Side-chain chemistry of a minibinder interface with a DUF721 domain-containing protein

A surface that mixes hydrocarbon with charge poses a chemical problem: a binder must cover the nonpolar groups without stranding the charged ones away from water. The DUF721 domain-containing protein from Candidatus Berkelbacteria presents such a surface, with leucines, alanines and aromatic rings set among lysines and arginines. All structures here are computed, and each verdict rests on a prediction of the interface rather than a measured affinity.

The target, possibly one domain of the full protein, has the sequence: MKKIDHFLRHNPKYSRLQKPLEAARICDAARKEARGRFEVVSFKQGLLTVGVSDSSQAANLQAESQMIINEINEKVGERAVKNIRFKIQ

The starting design is a helical minibinder of 90 residues: SEKEKAKKVKKILKEAIKQLKSVVKNSETDEDGEIAKAAVEVLEDMKKEKGIDPDAVKEFLKLLLKLLKGLFGNAAKEVINKLKKELDEI

Initially, the binder's second helix lays Ile35, Ala38, Val42 and Met46 along a helical stretch of the target from Tyr14 to Leu21. Binder Glu41 and Asp45 form salt bridges with target Arg16, and binder Glu31 forms one with target Arg31. The third helix contributes Phe60, Leu63 and Leu67. Mutations are always in the binder, and each variant is made from, and compared with, the best design so far.

Mutating valine 42 to alanine leaves predicted binding about the same. The smaller side chain still touches target Tyr14, although the binder sits differently. The full bulk of valine thus appears dispensable, but the mutation is not kept.

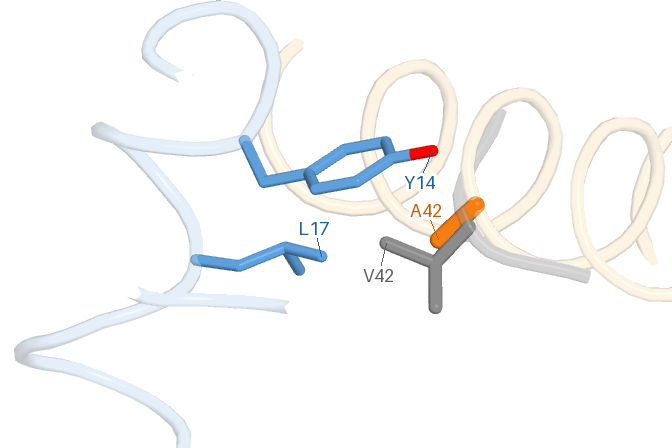
Valine 42 to alanine near target Tyr14 and Leu17, with the old binder laid onto the new pose; in all close-ups the old side chain is gray, the new one orange and target residues blue. The close-ups each come from a single predicted structure, whose polar contacts are dashed; the description keeps to bonds found in a majority of the models.

Changing glutamate 41 to aspartate and aspartate 45 to methionine gives a poorer predicted binder. Both original residues pair with target Arg16, and the variant cannot be placed reliably. Shortening one acid and removing the other plausibly weakens this pairing, though their effects cannot be separated.

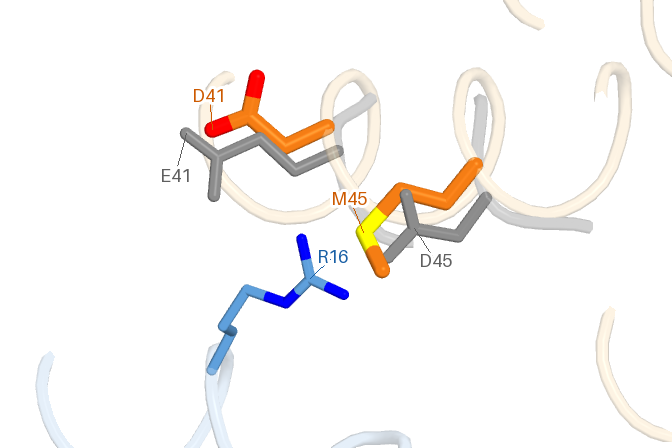
Glutamate 41 to aspartate and aspartate 45 to methionine near target Arg16, with the variant laid onto the earlier pose.

With phenylalanine 60 mutated to asparagine, computed binding goes down. The ring of Phe60 rests against target Tyr14 and Leu17, and without it the binder's position becomes uncertain. A small polar amide is probably a poor cover for this nonpolar patch.

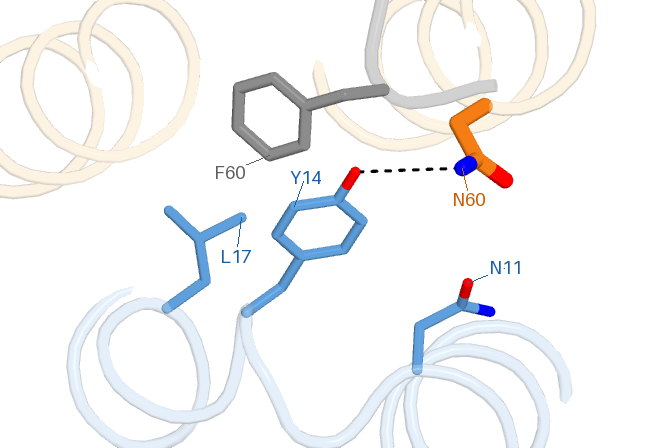
Phenylalanine 60 to asparagine, with target Asn11, Tyr14 and Leu17.

Glutamate 34 to leucine is predicted to diminish binding. Glu34, on the second helix, only grazes target Pro20, and the variant has no dependable placement. So faint a contact does not explain the loss, although a largely exposed position may simply prefer a polar residue.

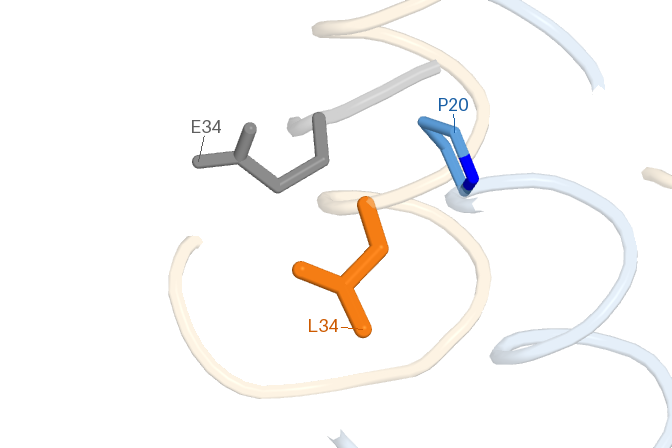
Glutamate 34 to leucine beside target Pro20.

The variant combining glutamate 34 to isoleucine with glutamate 41 to arginine is predicted to bind worse. Its arrangement on the target is unresolved. Position 34 again becomes nonpolar, while a positive charge replaces an acidic partner of target Arg16, and either could be responsible.

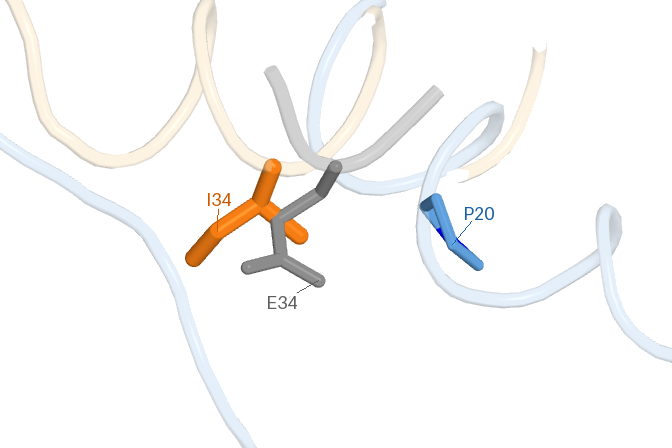
Glutamate 34 to isoleucine beside target Pro20.

Aspartate 32 to phenylalanine yields a better predicted binder. Neither side chain, near the start of the second helix, makes a persistent contact with the target. Elsewhere, binder Leu71 gains target Met1 and binder Ile35 loses target Leu21, so the contacts offer no clear explanation. This variant becomes the best design so far, and Phe32 is carried forward.

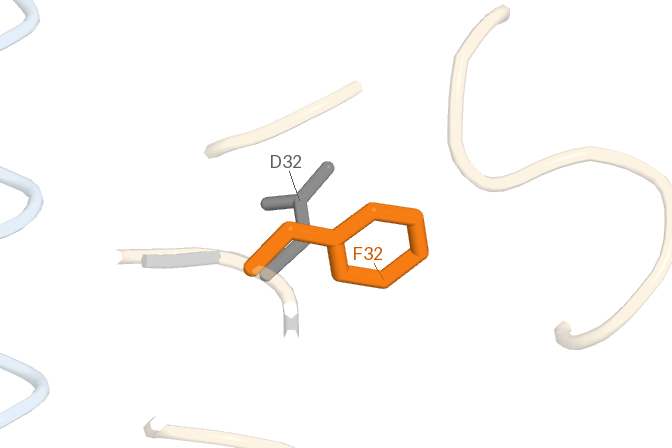
Aspartate 32 to phenylalanine, with no target residue close enough to draw.

Together, glutamate 31 to aspartate, alanine 39 to asparagine and methionine 46 to lysine are predicted to destabilize the complex greatly. Beforehand, binder Glu31 lies against target Ala24 and Cys27 and pairs with Arg31, while binder Ala39 brushes target Leu17 and binder Met46 meets target Tyr14. No trustworthy arrangement emerges afterward. A shorter acid and added polarity beside nonpolar groups may all contribute.

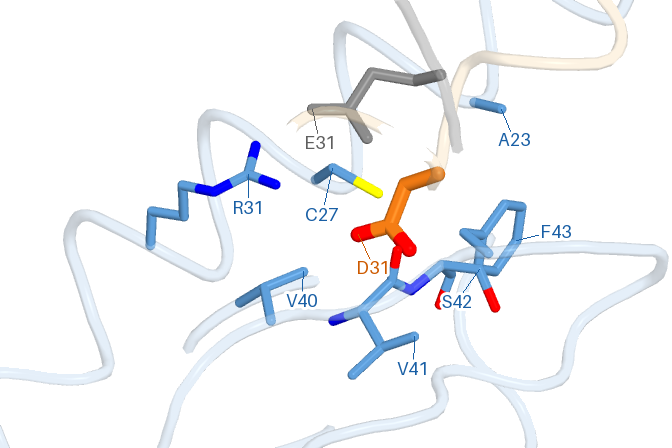
Glutamate 31 to aspartate near target Ala23, Cys27, Arg31 and Val40 to Phe43, with the variant laid onto the earlier pose.

Computed binding falls sharply with glutamate 31 to phenylalanine and leucine 71 to glutamate. Leu71, in the loop after the third helix, had covered target Met1, Leu21, Ala24 and Arg25, and the variant cannot be positioned with any certainty. Charging that nonpolar contact could be costly, as could replacing the acid that pairs with target Arg31 by a bulky ring.

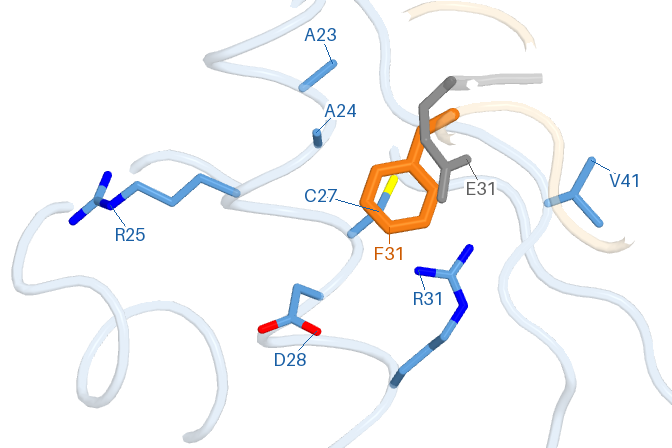
Glutamate 31 to phenylalanine, with target residues including Ala24, Cys27 and Arg31.

Isoleucine 35 to leucine with leucine 67 to asparagine is predicted to boost binding. Where Ile35 touches only target Pro20, Leu35 also reaches Leu21. Asn67 gives up the old leucine's contact with target Ile4, stays against Leu21 and forms a hydrogen bond to Arg25. The binder shifts, bringing its Phe32 onto target Ala24 and drawing its Ala38 back from target Arg16 and Leu17. Better nonpolar fit, the new polar bond or both may account for the gain, and both mutations are kept.

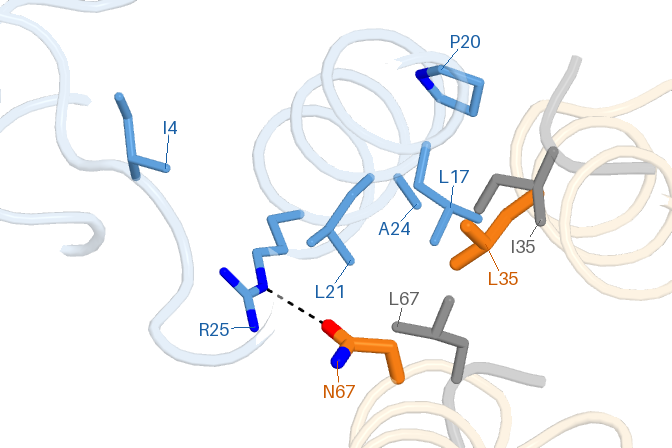
Isoleucine 35 to leucine and leucine 67 to asparagine, with target Ile4, Leu17, Pro20, Leu21, Ala24 and Arg25.

Alanine 38 to valine with glutamate 41 to arginine makes a much poorer predicted binder. Ala38 lies at the fringe of target Arg16, Leu17 and Pro20, and Glu41 pairs with Arg16; the variant finds no well-defined position. Repulsion between arginines would fit both variants carrying Arg41, but crowding by valine cannot be excluded.

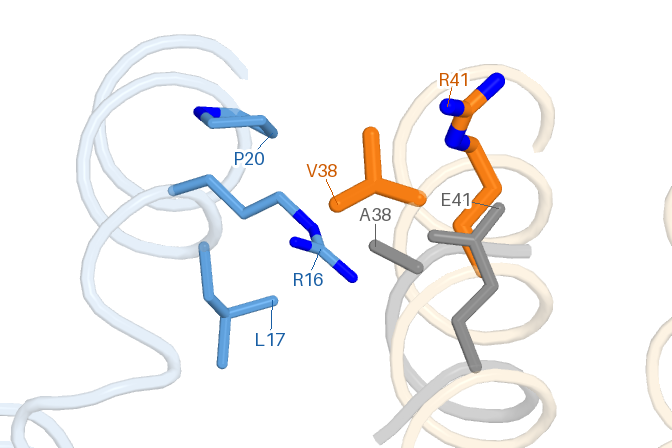
Alanine 38 to valine and glutamate 41 to arginine, with target Arg16, Leu17 and Pro20.

When glutamate 31 to valine accompanies phenylalanine 60 to glutamate, computed binding goes down. In a shifted complex, Val31 keeps target Ala23, Ala24 and Cys27 and adds Ser42, but loses the salt bridge to Arg31. Glu60 trades the ring's contacts with target Phe7 and Leu17 for a salt bridge to Lys13 and a hydrogen bond to Tyr14. As with Asn60, polar groups seem not to replace the ring, although Val31 may share the cost.

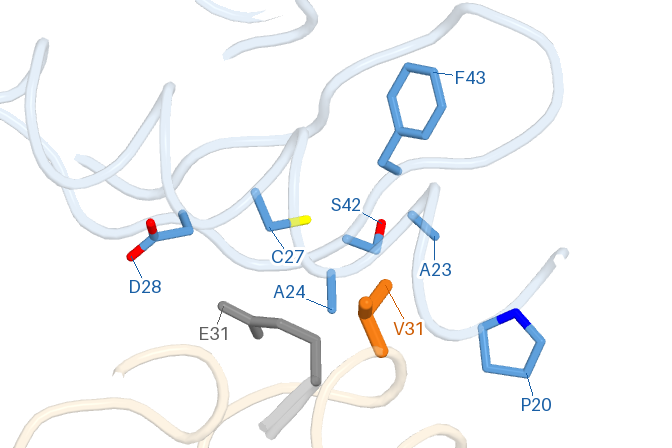
Glutamate 31 to valine, with target residues including Ala23, Ala24, Cys27 and Ser42.

Leucine 63 to tyrosine is predicted to bind far worse. Tyr63 retains the leucine's contacts with target Phe7 and Leu21 and adds Ile4, while binder Asn67 loses its hydrogen bond to target Arg25. The larger, hydroxyl-bearing ring may fit this nonpolar space badly, despite touching more of the target.

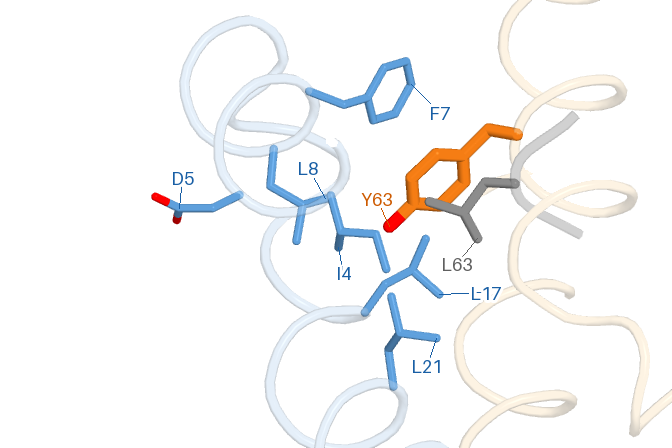
Leucine 63 to tyrosine, with target residues including Ile4, Phe7 and Leu21.

Alanine 75 to lysine makes no appreciable difference to computed binding. Neither residue, on the fourth helix, engages the target consistently, which probably explains the indifference. Alanine stays.

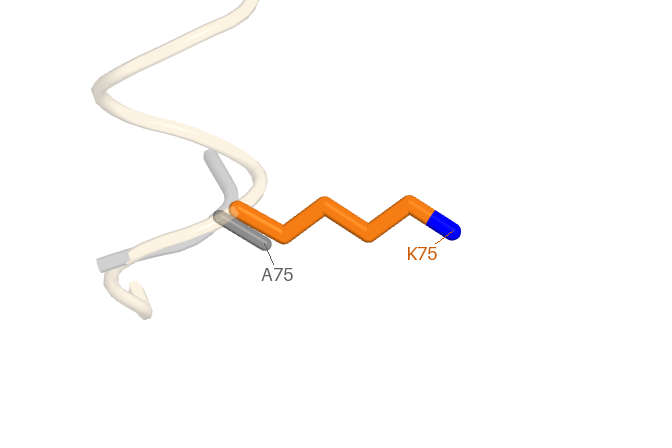
Alanine 75 to lysine, with no target residue close enough to draw.

The combination of threonine 29 to valine, aspartate 30 to lysine and valine 57 to alanine is predicted to stabilize the complex greatly. None of the old residues has a lasting contact with the target, nor does Ala57 on the third helix. However, Val29, in the loop before the second helix, now meets target Cys27, and Lys30 lies against target Ser42 and forms a backbone-to-backbone hydrogen bond with target Val41. Binder Glu31 leaves target Ala24 and Arg31 for Ser42 and Phe43, hydrogen bonding to the Phe43 backbone. Engaging this target strand is a plausible source of the gain, although no mutation is isolated. All three are carried forward.

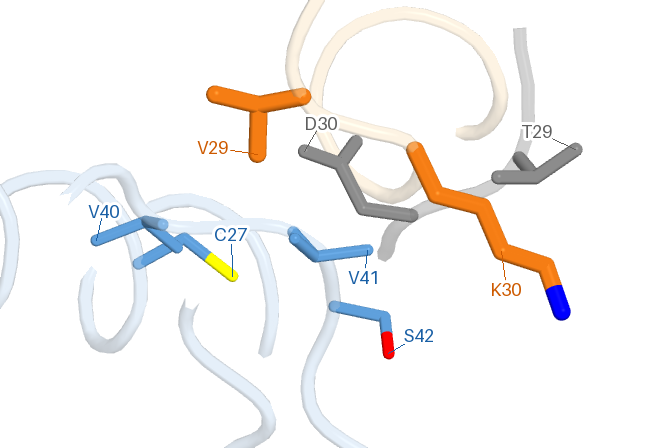
Threonine 29 to valine and aspartate 30 to lysine near target Cys27, Val40, Val41 and Ser42, with the old binder laid onto the new pose.

Phenylalanine 32 to tryptophan with alanine 39 to valine is predicted to diminish binding. Phe32 by now spans target Ala24, Cys27, Asp28 and Arg31, whereas Trp32 keeps only Ala24 and Arg31. Val39 makes fuller contact with target Leu17 and binder Leu71 gains target Arg25, but the backbones of binder Gly70 and Leu71 lose their hydrogen bonds to target Arg31. The larger indole may disturb this corner of the interface.

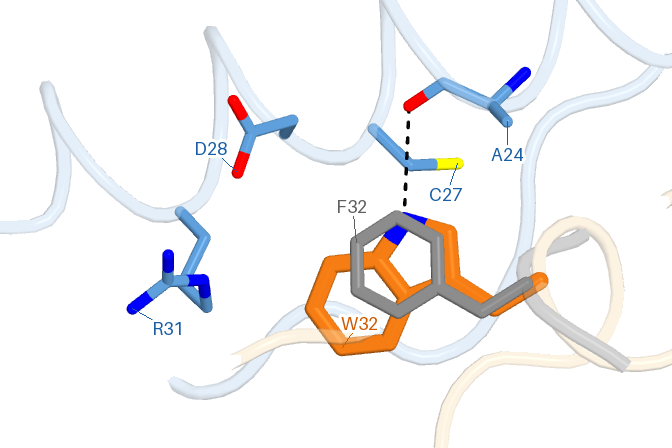
Phenylalanine 32 to tryptophan, with target Ala24, Cys27, Asp28 and Arg31.

Computed binding is essentially unchanged by alanine 39 to isoleucine, which is not retained. Isoleucine turns a glancing contact with target Leu17 into a full one without evident benefit. This tolerance suggests, without proving it, that tryptophan rather than valine causes the preceding loss.

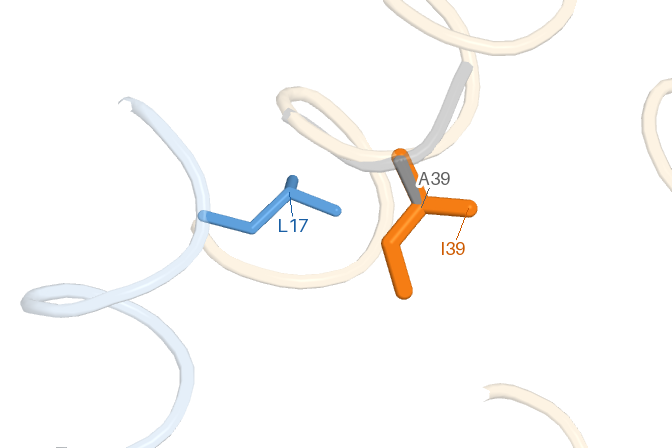
Alanine 39 to isoleucine beside target Leu17.

Leucine 35 to phenylalanine with valine 42 to tyrosine leaves predicted binding roughly level. Phe35 adds target Leu17 to its neighbors, and Tyr42 reaches target Lys13 and forms hydrogen bonds to the Lys13 backbone and to Arg16. Meanwhile, binder Glu49 loses its salt bridge to target Lys13, and binder Asn67 its bond to target Arg25. Gains and losses may cancel, and neither mutation is kept.

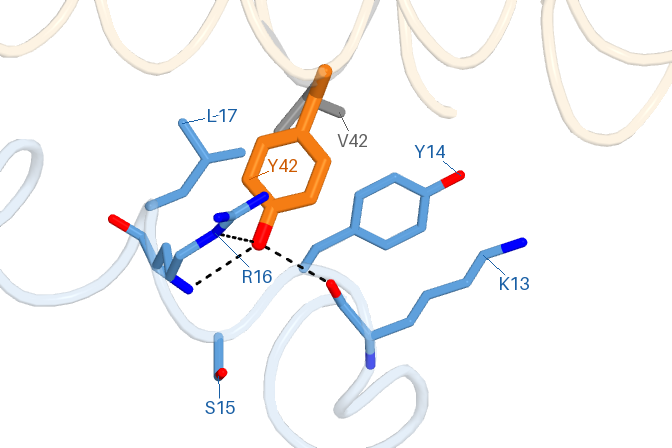
Valine 42 to tyrosine, with target Lys13, Tyr14, Ser15, Arg16 and Leu17.

The best design overall carries Val29, Lys30, Phe32, Leu35, Ala57 and Asn67. It is predicted to bind far better than the starting design, and its interface is modelled with confidence.

Its sequence is: SEKEKAKKVKKILKEAIKQLKSVVKNSEVKEFGELAKAAVEVLEDMKKEKGIDPDAAKEFLKLLLKNLKGLFGNAAKEVINKLKKELDEI

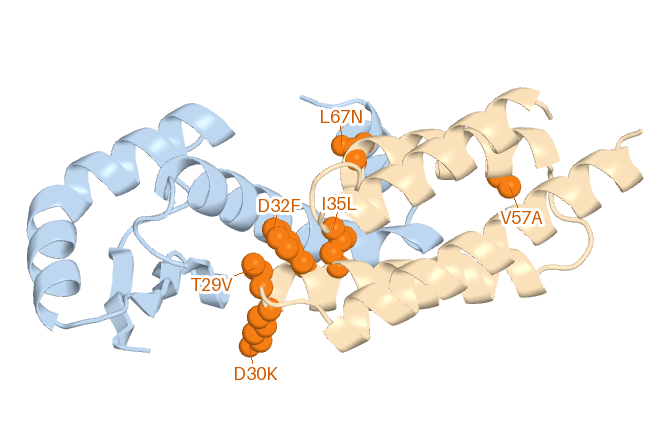
The final complex, with the target pale blue, the binder pale orange and side chains that differ from the start as orange spheres.

For this target, the predictions favor a nonpolar center with polar attachments at its edges. The center uses binder Phe60 against target Phe7, Tyr14 and Leu17, binder Leu63 against target Ile4 and Phe7, and binder Leu35 against target Pro20, Leu21 and Ala24. At one edge, acids at binder positions 41, 45 and 49 meet target Arg16 and Lys13. At the other, binder Val29 and Phe32 flank target Cys27, binder Lys30 and Glu31 hydrogen bond to the backbone of target Val41 and Phe43, and the binder backbone at Gly70 and Leu71 holds target Arg31. A small amide at binder position 67 can reach target Arg25.

Binder positions 39, 42 and 75 tolerate some change without predicted gain. Single mutations argue against asparagine at 60, tyrosine at 63 and leucine at 34. Combined mutations argue, less firmly, against arginine at 41, tryptophan at 32, glutamate at 60 or 71, and replacing Glu31. Overall, the predictions favor side chains matched in size and charge to their target neighbors, with added bulk earning nothing merely by touching more of the surface.